# Editing a nanobody against a peptidyl-prolyl cis-trans isomerase

The surface our nanobody covers on this peptidyl-prolyl cis-trans isomerase is a patch of aromatic side chains, bordered by loops carrying greasy and positively charged residues. Every structure here is a model, so take each effect on binding as a prediction, not a measurement.

The target: MSNELEIIDLKVGEGKEAVKGALITTHYTGWLEDGTKFDSSIDRGNYFECVIGTGRVIKGWDQGIMGMKVGGKRKLIVPAHLAYGERKMGKIIPANSNLIFEIELFDVKTRD

The starting nanobody: EVQLVESGGGLVQAGGSLRLSCVASGIDLNLYDMAWYRQPPGNERDWVATIFLQATYYADSVKGRFTVSRDNAKNTLYLQMNSLEPEDTATYYCWDVVKDIWGQGTLVTVSS

Residues are numbered sequentially along each chain, without an antibody numbering scheme. Each mutant is made from the running best, initially the starting nanobody, and compared with it.

1. Are Phe52 to Met and Tyr57 to Lys, both in CDR2, tolerated without loss of predicted affinity? Yes, it is about unchanged. Met52 keeps the old ring's contacts with target Phe38, Tyr84, Met89 and Ile93, dropping Asp39. Lys57 still touches target Ile92 but lacks tyrosine's hydrogen bond to the Phe38 backbone. New polar contacts with target Arg44 and Arg87 may compensate. Neither edit is kept.

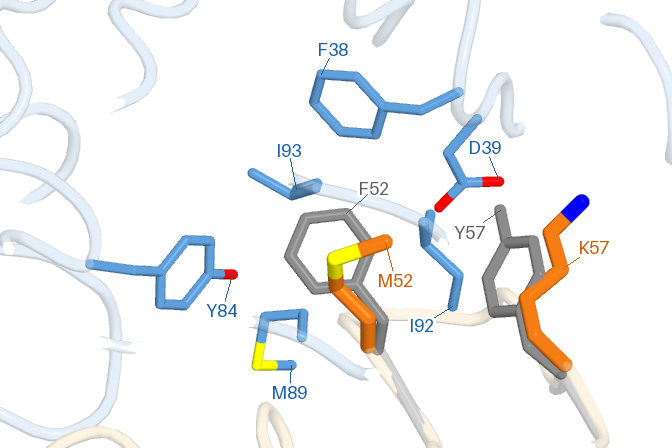
Phe52 to Met and Tyr57 to Lys near target Phe38, Tyr84, Met89 and Ile92, with old side chains gray, new ones orange and target residues blue. Throughout, dashed lines are the polar contacts of just the one model drawn; the description keeps to bonds found in a majority of the models.

2. Can you tell me whether Leu31 to Ser, in CDR1, is predicted to bind better, worse or the same? Far better. Leucine had no steady partner, whereas serine rests against target Arg56. Binder Leu29 now meets that arginine too, the Asn30 backbone hydrogen-bonds to it, and Tyr32 bonds to the target's Val51 backbone, although Lys99 loses its bond to target Gly55. The small side chain probably lets the whole loop settle. This becomes the running best.

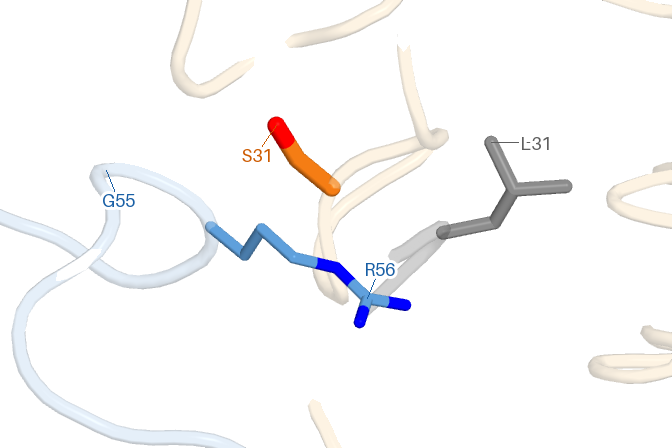
Leu31 to Ser beside target Gly55 and Arg56, with the old binder laid onto the new pose.

3. In which direction does Gln54 to Gly, in CDR2, push predicted binding? Hardly anywhere. Glutamine touched target Phe48 and hydrogen-bonded to Arg44 and the backbones of Asn46 and Tyr47. Glycine offers just a backbone bond to Arg44, and binder Arg70 comes near the like-charged target Arg56. Glutamine's bonds seem dispensable, perhaps because water serves those partners equally well. The running best stands.

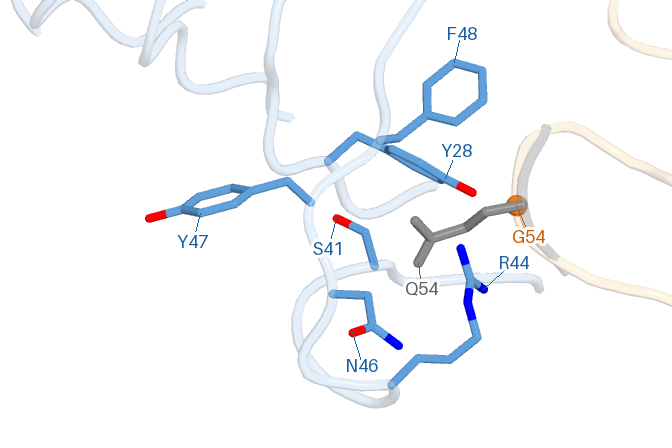
Gln54 to Gly near target Arg44, Asn46, Tyr47 and Phe48.

4. Does the model tolerate Ala55 to Val in CDR2 together with Val98 to Trp in CDR3? No, predicted affinity falls sharply. Ala55 only grazed target Asp39 and Arg44, while Val98 lay against Arg56 and Val57. The mutant has no reliable bound arrangement, so we cannot read new contacts. Both edits add bulk and either might crowd the interface. Both are dropped.

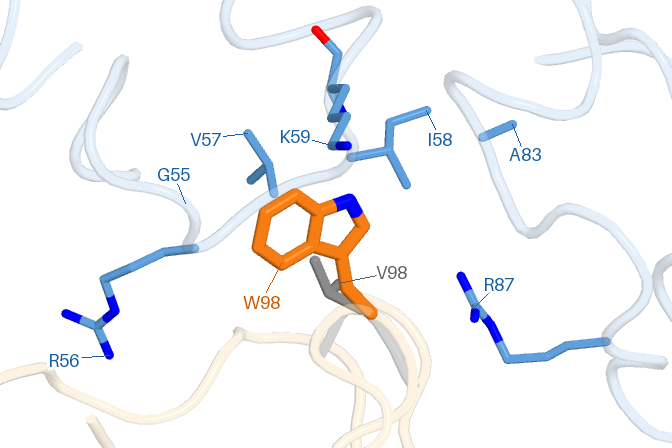
Val98 to Trp near target Arg56, Val57, Ile58 and Arg87.

5. Is the mutant with Ser31 to Pro in CDR1 and Trp95 to Ile in CDR3 expected to bind better, worse or the same? Far worse. Ser31 touched target Arg56 and Trp95 lay against Arg87, but now the model cannot place the binder with confidence. Proline restricts the backbone, and isoleucine lacks the broad ring that suits an arginine. Either could be responsible, and we keep neither.

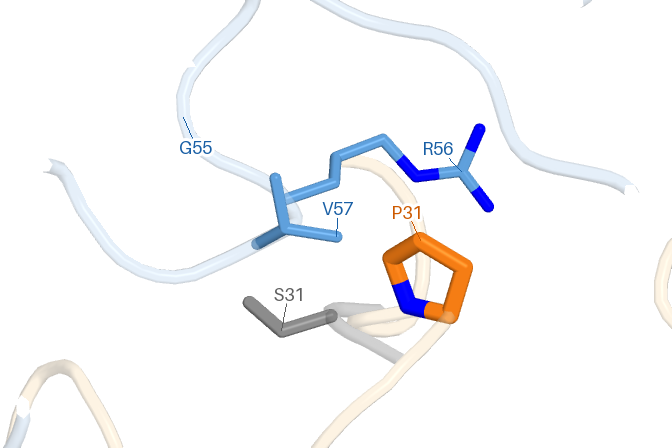
Ser31 to Pro near target Gly55, Arg56 and Val57, with the mutant laid onto the earlier design's pose.

6. Which way do Asn30 to Glu in CDR1 and Leu53 to Trp in CDR2 move predicted binding? Downward. Glu30 retains the backbone bond to target Arg56 but forms no salt bridge. Trp53 keeps leucine's aromatic partners, target Tyr28, Phe48 and Trp61, and also reaches Phe101. The added contact doesn't explain the decline; a cramped ring or an unpaired charge might. The pair is set aside.

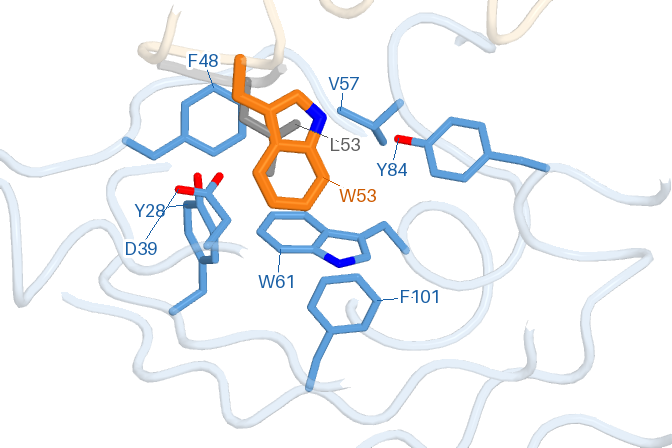
Leu53 to Trp among target Tyr28, Phe48, Trp61 and Phe101.

7. Can CDR2 take Ala55 to Gln without losing predicted affinity? No, affinity drops. Where alanine scarcely reached target Arg44, glutamine leans on it and forms a hydrogen bond. Over in CDR1, however, Leu29 and Ser31 lose touch with target Arg56, and Asn30 trades its backbone bond for simple contact. The longer side chain may shift the binder, gaining locally at a greater cost elsewhere. Alanine stays.

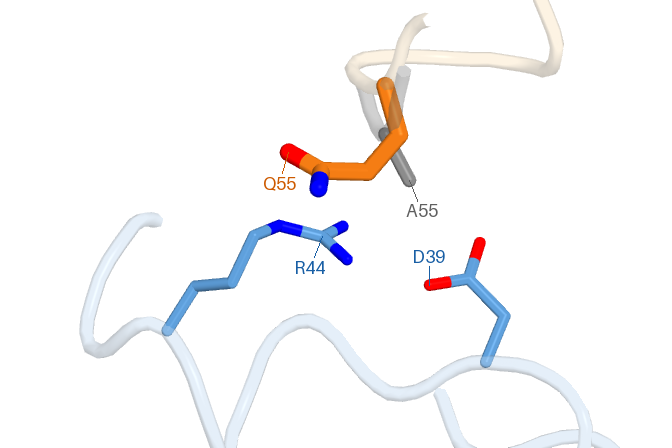
Ala55 to Gln beside target Asp39 and Arg44.

8. What would you predict for Phe52 to Ile in CDR2: better binding, worse or the same? Better, by the model. Phenylalanine touched target Phe38, Asp39, Tyr84, Met89 and Ile93, while isoleucine keeps only Met89. Contacts alone don't account for the gain. Perhaps a compact, branched hydrophobe fits with less strain than the ring or the longer methionine tried earlier. Ile52 joins the running best.

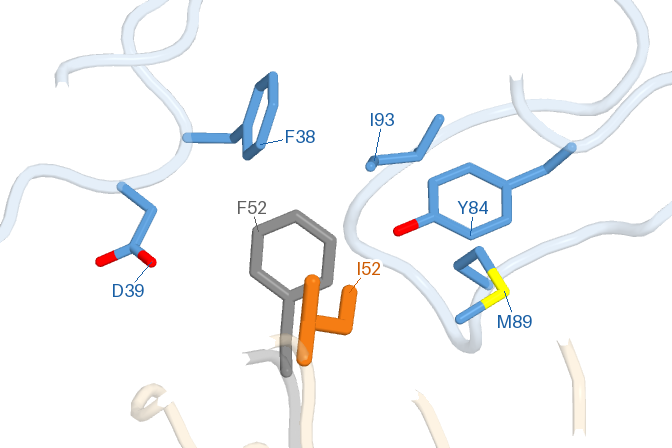
Phe52 to Ile near target Phe38, Tyr84, Met89 and Ile93.

9. In which direction do Tyr32 to Glu in CDR1 and Tyr57 to His in CDR2 push predicted binding? Steeply downward. Tyr32 lay across target Phe48, Cys50, Arg56 and Val57, hydrogen-bonding to the Val51 and Arg56 backbones. Tyr57 touched target Ile92 and bonded to the Phe38 backbone. No dependable complex emerges for the mutant. A carboxylate would suit Tyr32's largely greasy site poorly, but the edits cannot be separated. Both tyrosines stay.

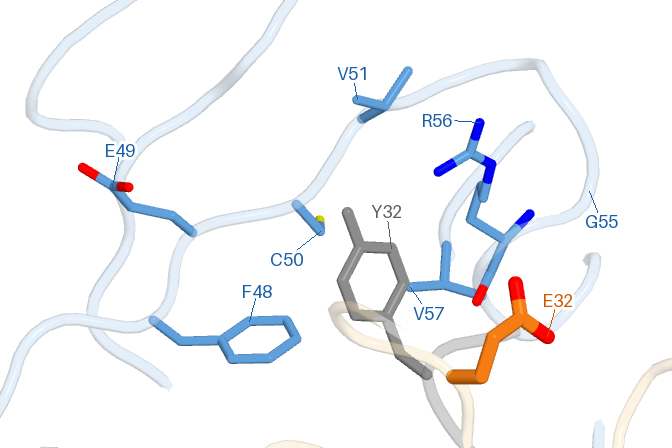
Tyr32 to Glu near target Phe48, Cys50, Val51, Arg56 and Val57.

10. Is Gln54 to Thr, in CDR2, tolerated with predicted affinity intact? No, affinity is lost. Threonine still touches target Phe48 and hydrogen-bonds to Arg44, and it exchanges the Tyr47 backbone bond for one to Tyr28. That looks like a fair trade, so the cause may be branching close to the backbone, which glutamine and glycine both avoid. The edit is discarded.

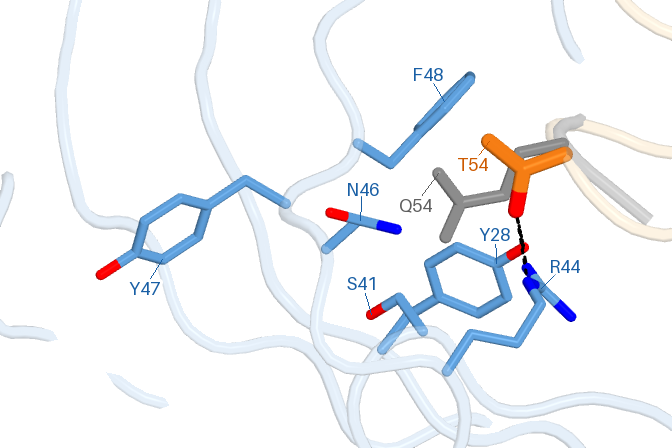
Gln54 to Thr near target Tyr28, Arg44, Tyr47 and Phe48.

11. Tell me, does Ser31 to Asn in CDR1 make predicted binding better, worse or the same? Far worse. Asparagine only brushes target Arg56, where serine sat against it, and binder Asn30 and Val98 lose their hold on that arginine. A new salt bridge from binder Asp60 to target Lys91 does not rescue it. Asparagine is about leucine's size, suggesting that polarity is not enough and this position must be small. Serine remains.

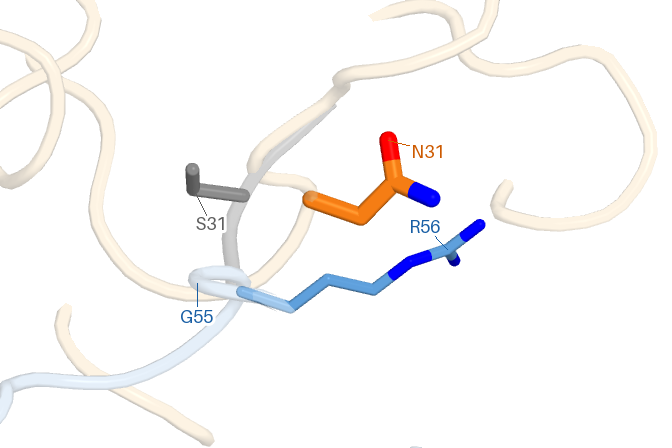
Ser31 to Asn beside target Gly55 and Arg56.

12. Where does Gln54 to Trp, in CDR2, send predicted binding? A long way down. Tryptophan keeps the contact with target Phe48 but loses the hydrogen bonds to Arg44 and the Tyr47 backbone. Since glycine managed with little bonding, the likelier problem is a bulky ring in a tight, partly polar corner. The running best is unchanged.

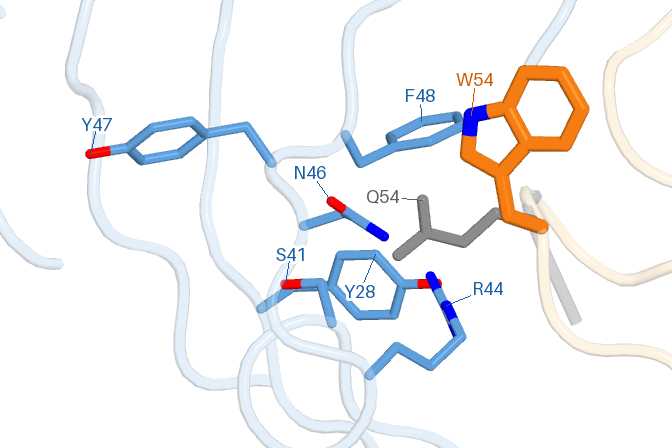
Gln54 to Trp near target Arg44, Tyr47 and Phe48.

13. Are Gln54 to Gly in CDR2 and Val98 to Ile in CDR3 tolerated together? Yes, and predicted affinity even improves. Gly54 gives up glutamine's side-chain contacts but hydrogen-bonds through its backbone to target Tyr28 and Arg44. Ile98 keeps target Arg56 and Val57, and its extra carbon extends the greasy contact to Ile58. Glycine alone was about neutral, which hints at isoleucine, but that was before Ile52 arrived, so the credit stays shared. Both enter the running best.

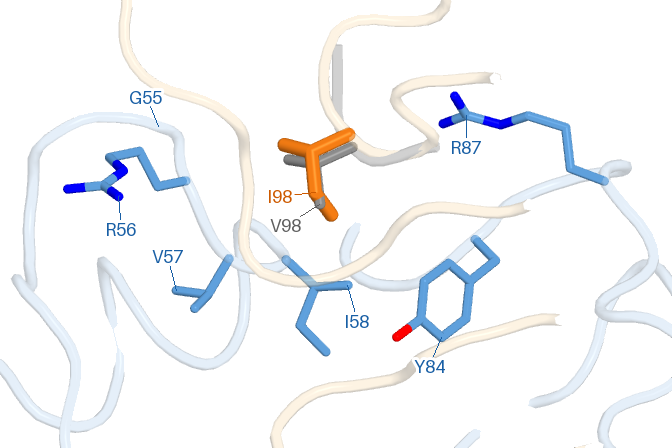
Val98 to Ile near target Arg56, Val57 and Ile58.

14. Is Ile98 to Tyr, in CDR3, predicted to be a better binder, a worse one or the same? Much worse. Tyrosine retains target Val57 and Ile58 and gains a backbone bond to Arg87, but leaves Arg56. Binder Asp100 forms a salt bridge with that same Arg87, while Val97 parts from target Tyr84 and Trp47 from target Lys91. A large ring probably displaces the loop, which would also fit the Trp98 mutant. We keep isoleucine.

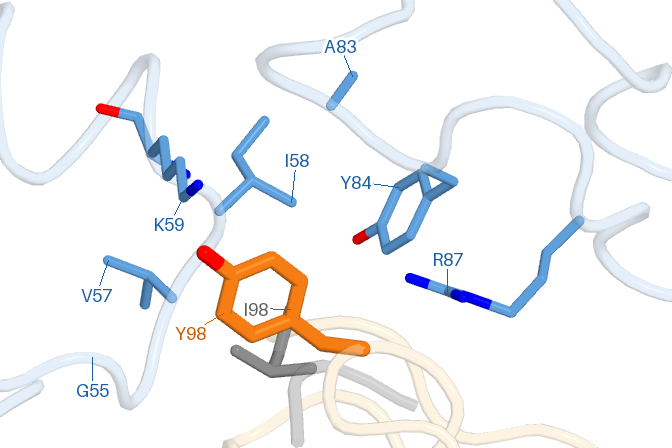
Ile98 to Tyr near target Val57, Ile58, Tyr84 and Arg87.

15. In which direction do Ser31 to Pro in CDR1 and Tyr57 to Glu in CDR2 push predicted binding? Sharply downward. Pro31 still touches target Arg56, although binder Ile98 no longer does. Glu57 abandons target Phe38 and Ile92 for Gly90 and Lys91, bonding to the latter's backbone, and binder Trp47 also loses Ile92. Uncovering that hydrophobe may be costly, but proline could equally be at fault. Neither is carried forward.

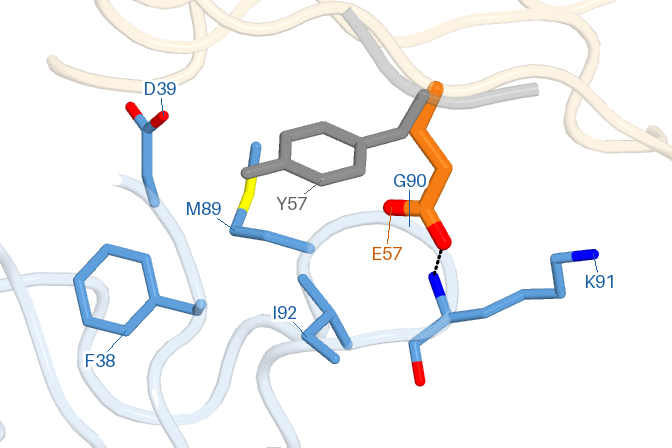
Tyr57 to Glu near target Phe38, Gly90, Lys91 and Ile92.

16. Can CDR1 accept Ser31 to Ala and Tyr32 to Lys without losing predicted affinity? No, the loss is large. Ala31 moves from target Arg56 to Phe48 and Cys50, formerly the tyrosine's partners. Lys32 bonds to the target's Gly55 backbone and lies against the like-charged Arg56. Binder Asp28 gains a salt bridge to that arginine, but Leu29, Asn30 and Ile98 let go of it. The loop appears to rearrange, though we cannot blame either edit alone. Both are dropped.

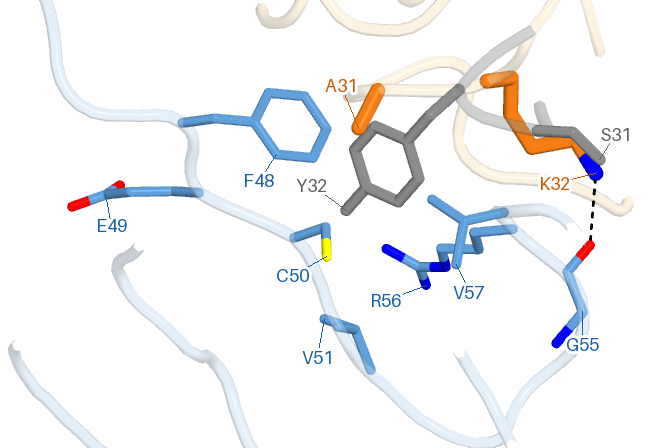
Ser31 to Ala and Tyr32 to Lys near target Phe48, Cys50, Gly55 and Arg56.

The best design overall is mutant 13, carrying Leu31 to Ser, Phe52 to Ile, Gln54 to Gly and Val98 to Ile. Its interface is confidently modelled, and it is predicted to bind far better than the start.

Its sequence: EVQLVESGGGLVQAGGSLRLSCVASGIDLNSYDMAWYRQPPGNERDWVATIILGATYYADSVKGRFTVSRDNAKNTLYLQMNSLEPEDTATYYCWDVIKDIWGQGTLVTVSS

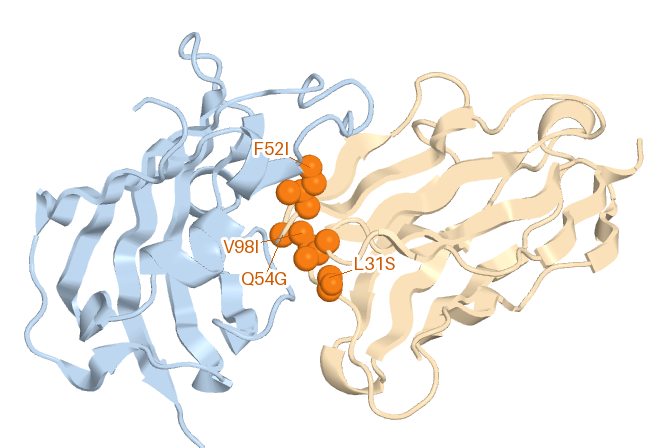
The whole final complex, with the target pale blue, the binder pale orange and side chains that differ from the start as orange spheres.

So what does this target want? The predictions favor a CDR1 fitted closely around target Arg56, with a small serine at 31 and Tyr32 spread over target Phe48, Cys50 and Val57. In CDR2 they favor compact side chains: Ile52 against target Met89, Leu53 among Tyr28, Phe48 and Trp61, glycine or glutamine at 54, and alanine at 55. In CDR3, a medium aliphatic residue at 98 suits target Val57 and Ile58.

Binder Tyr57 on target Ile92 and Trp95 on target Arg87 also carry the modelled interface, but like Tyr32 and Leu53 they were changed only in pairs, so their individual worth is uncertain. Binder Asp33 and Val97 at target Tyr84, and framework Trp47 and Asp60 at target Lys91, were never edited.

The predictions argue against larger residues at 31 and 55, threonine or tryptophan at 54, large rings at 98 and, more tentatively, charge at 32. They do not favor an extra hydrogen bond or salt bridge when it comes with a looser fit around target Arg56.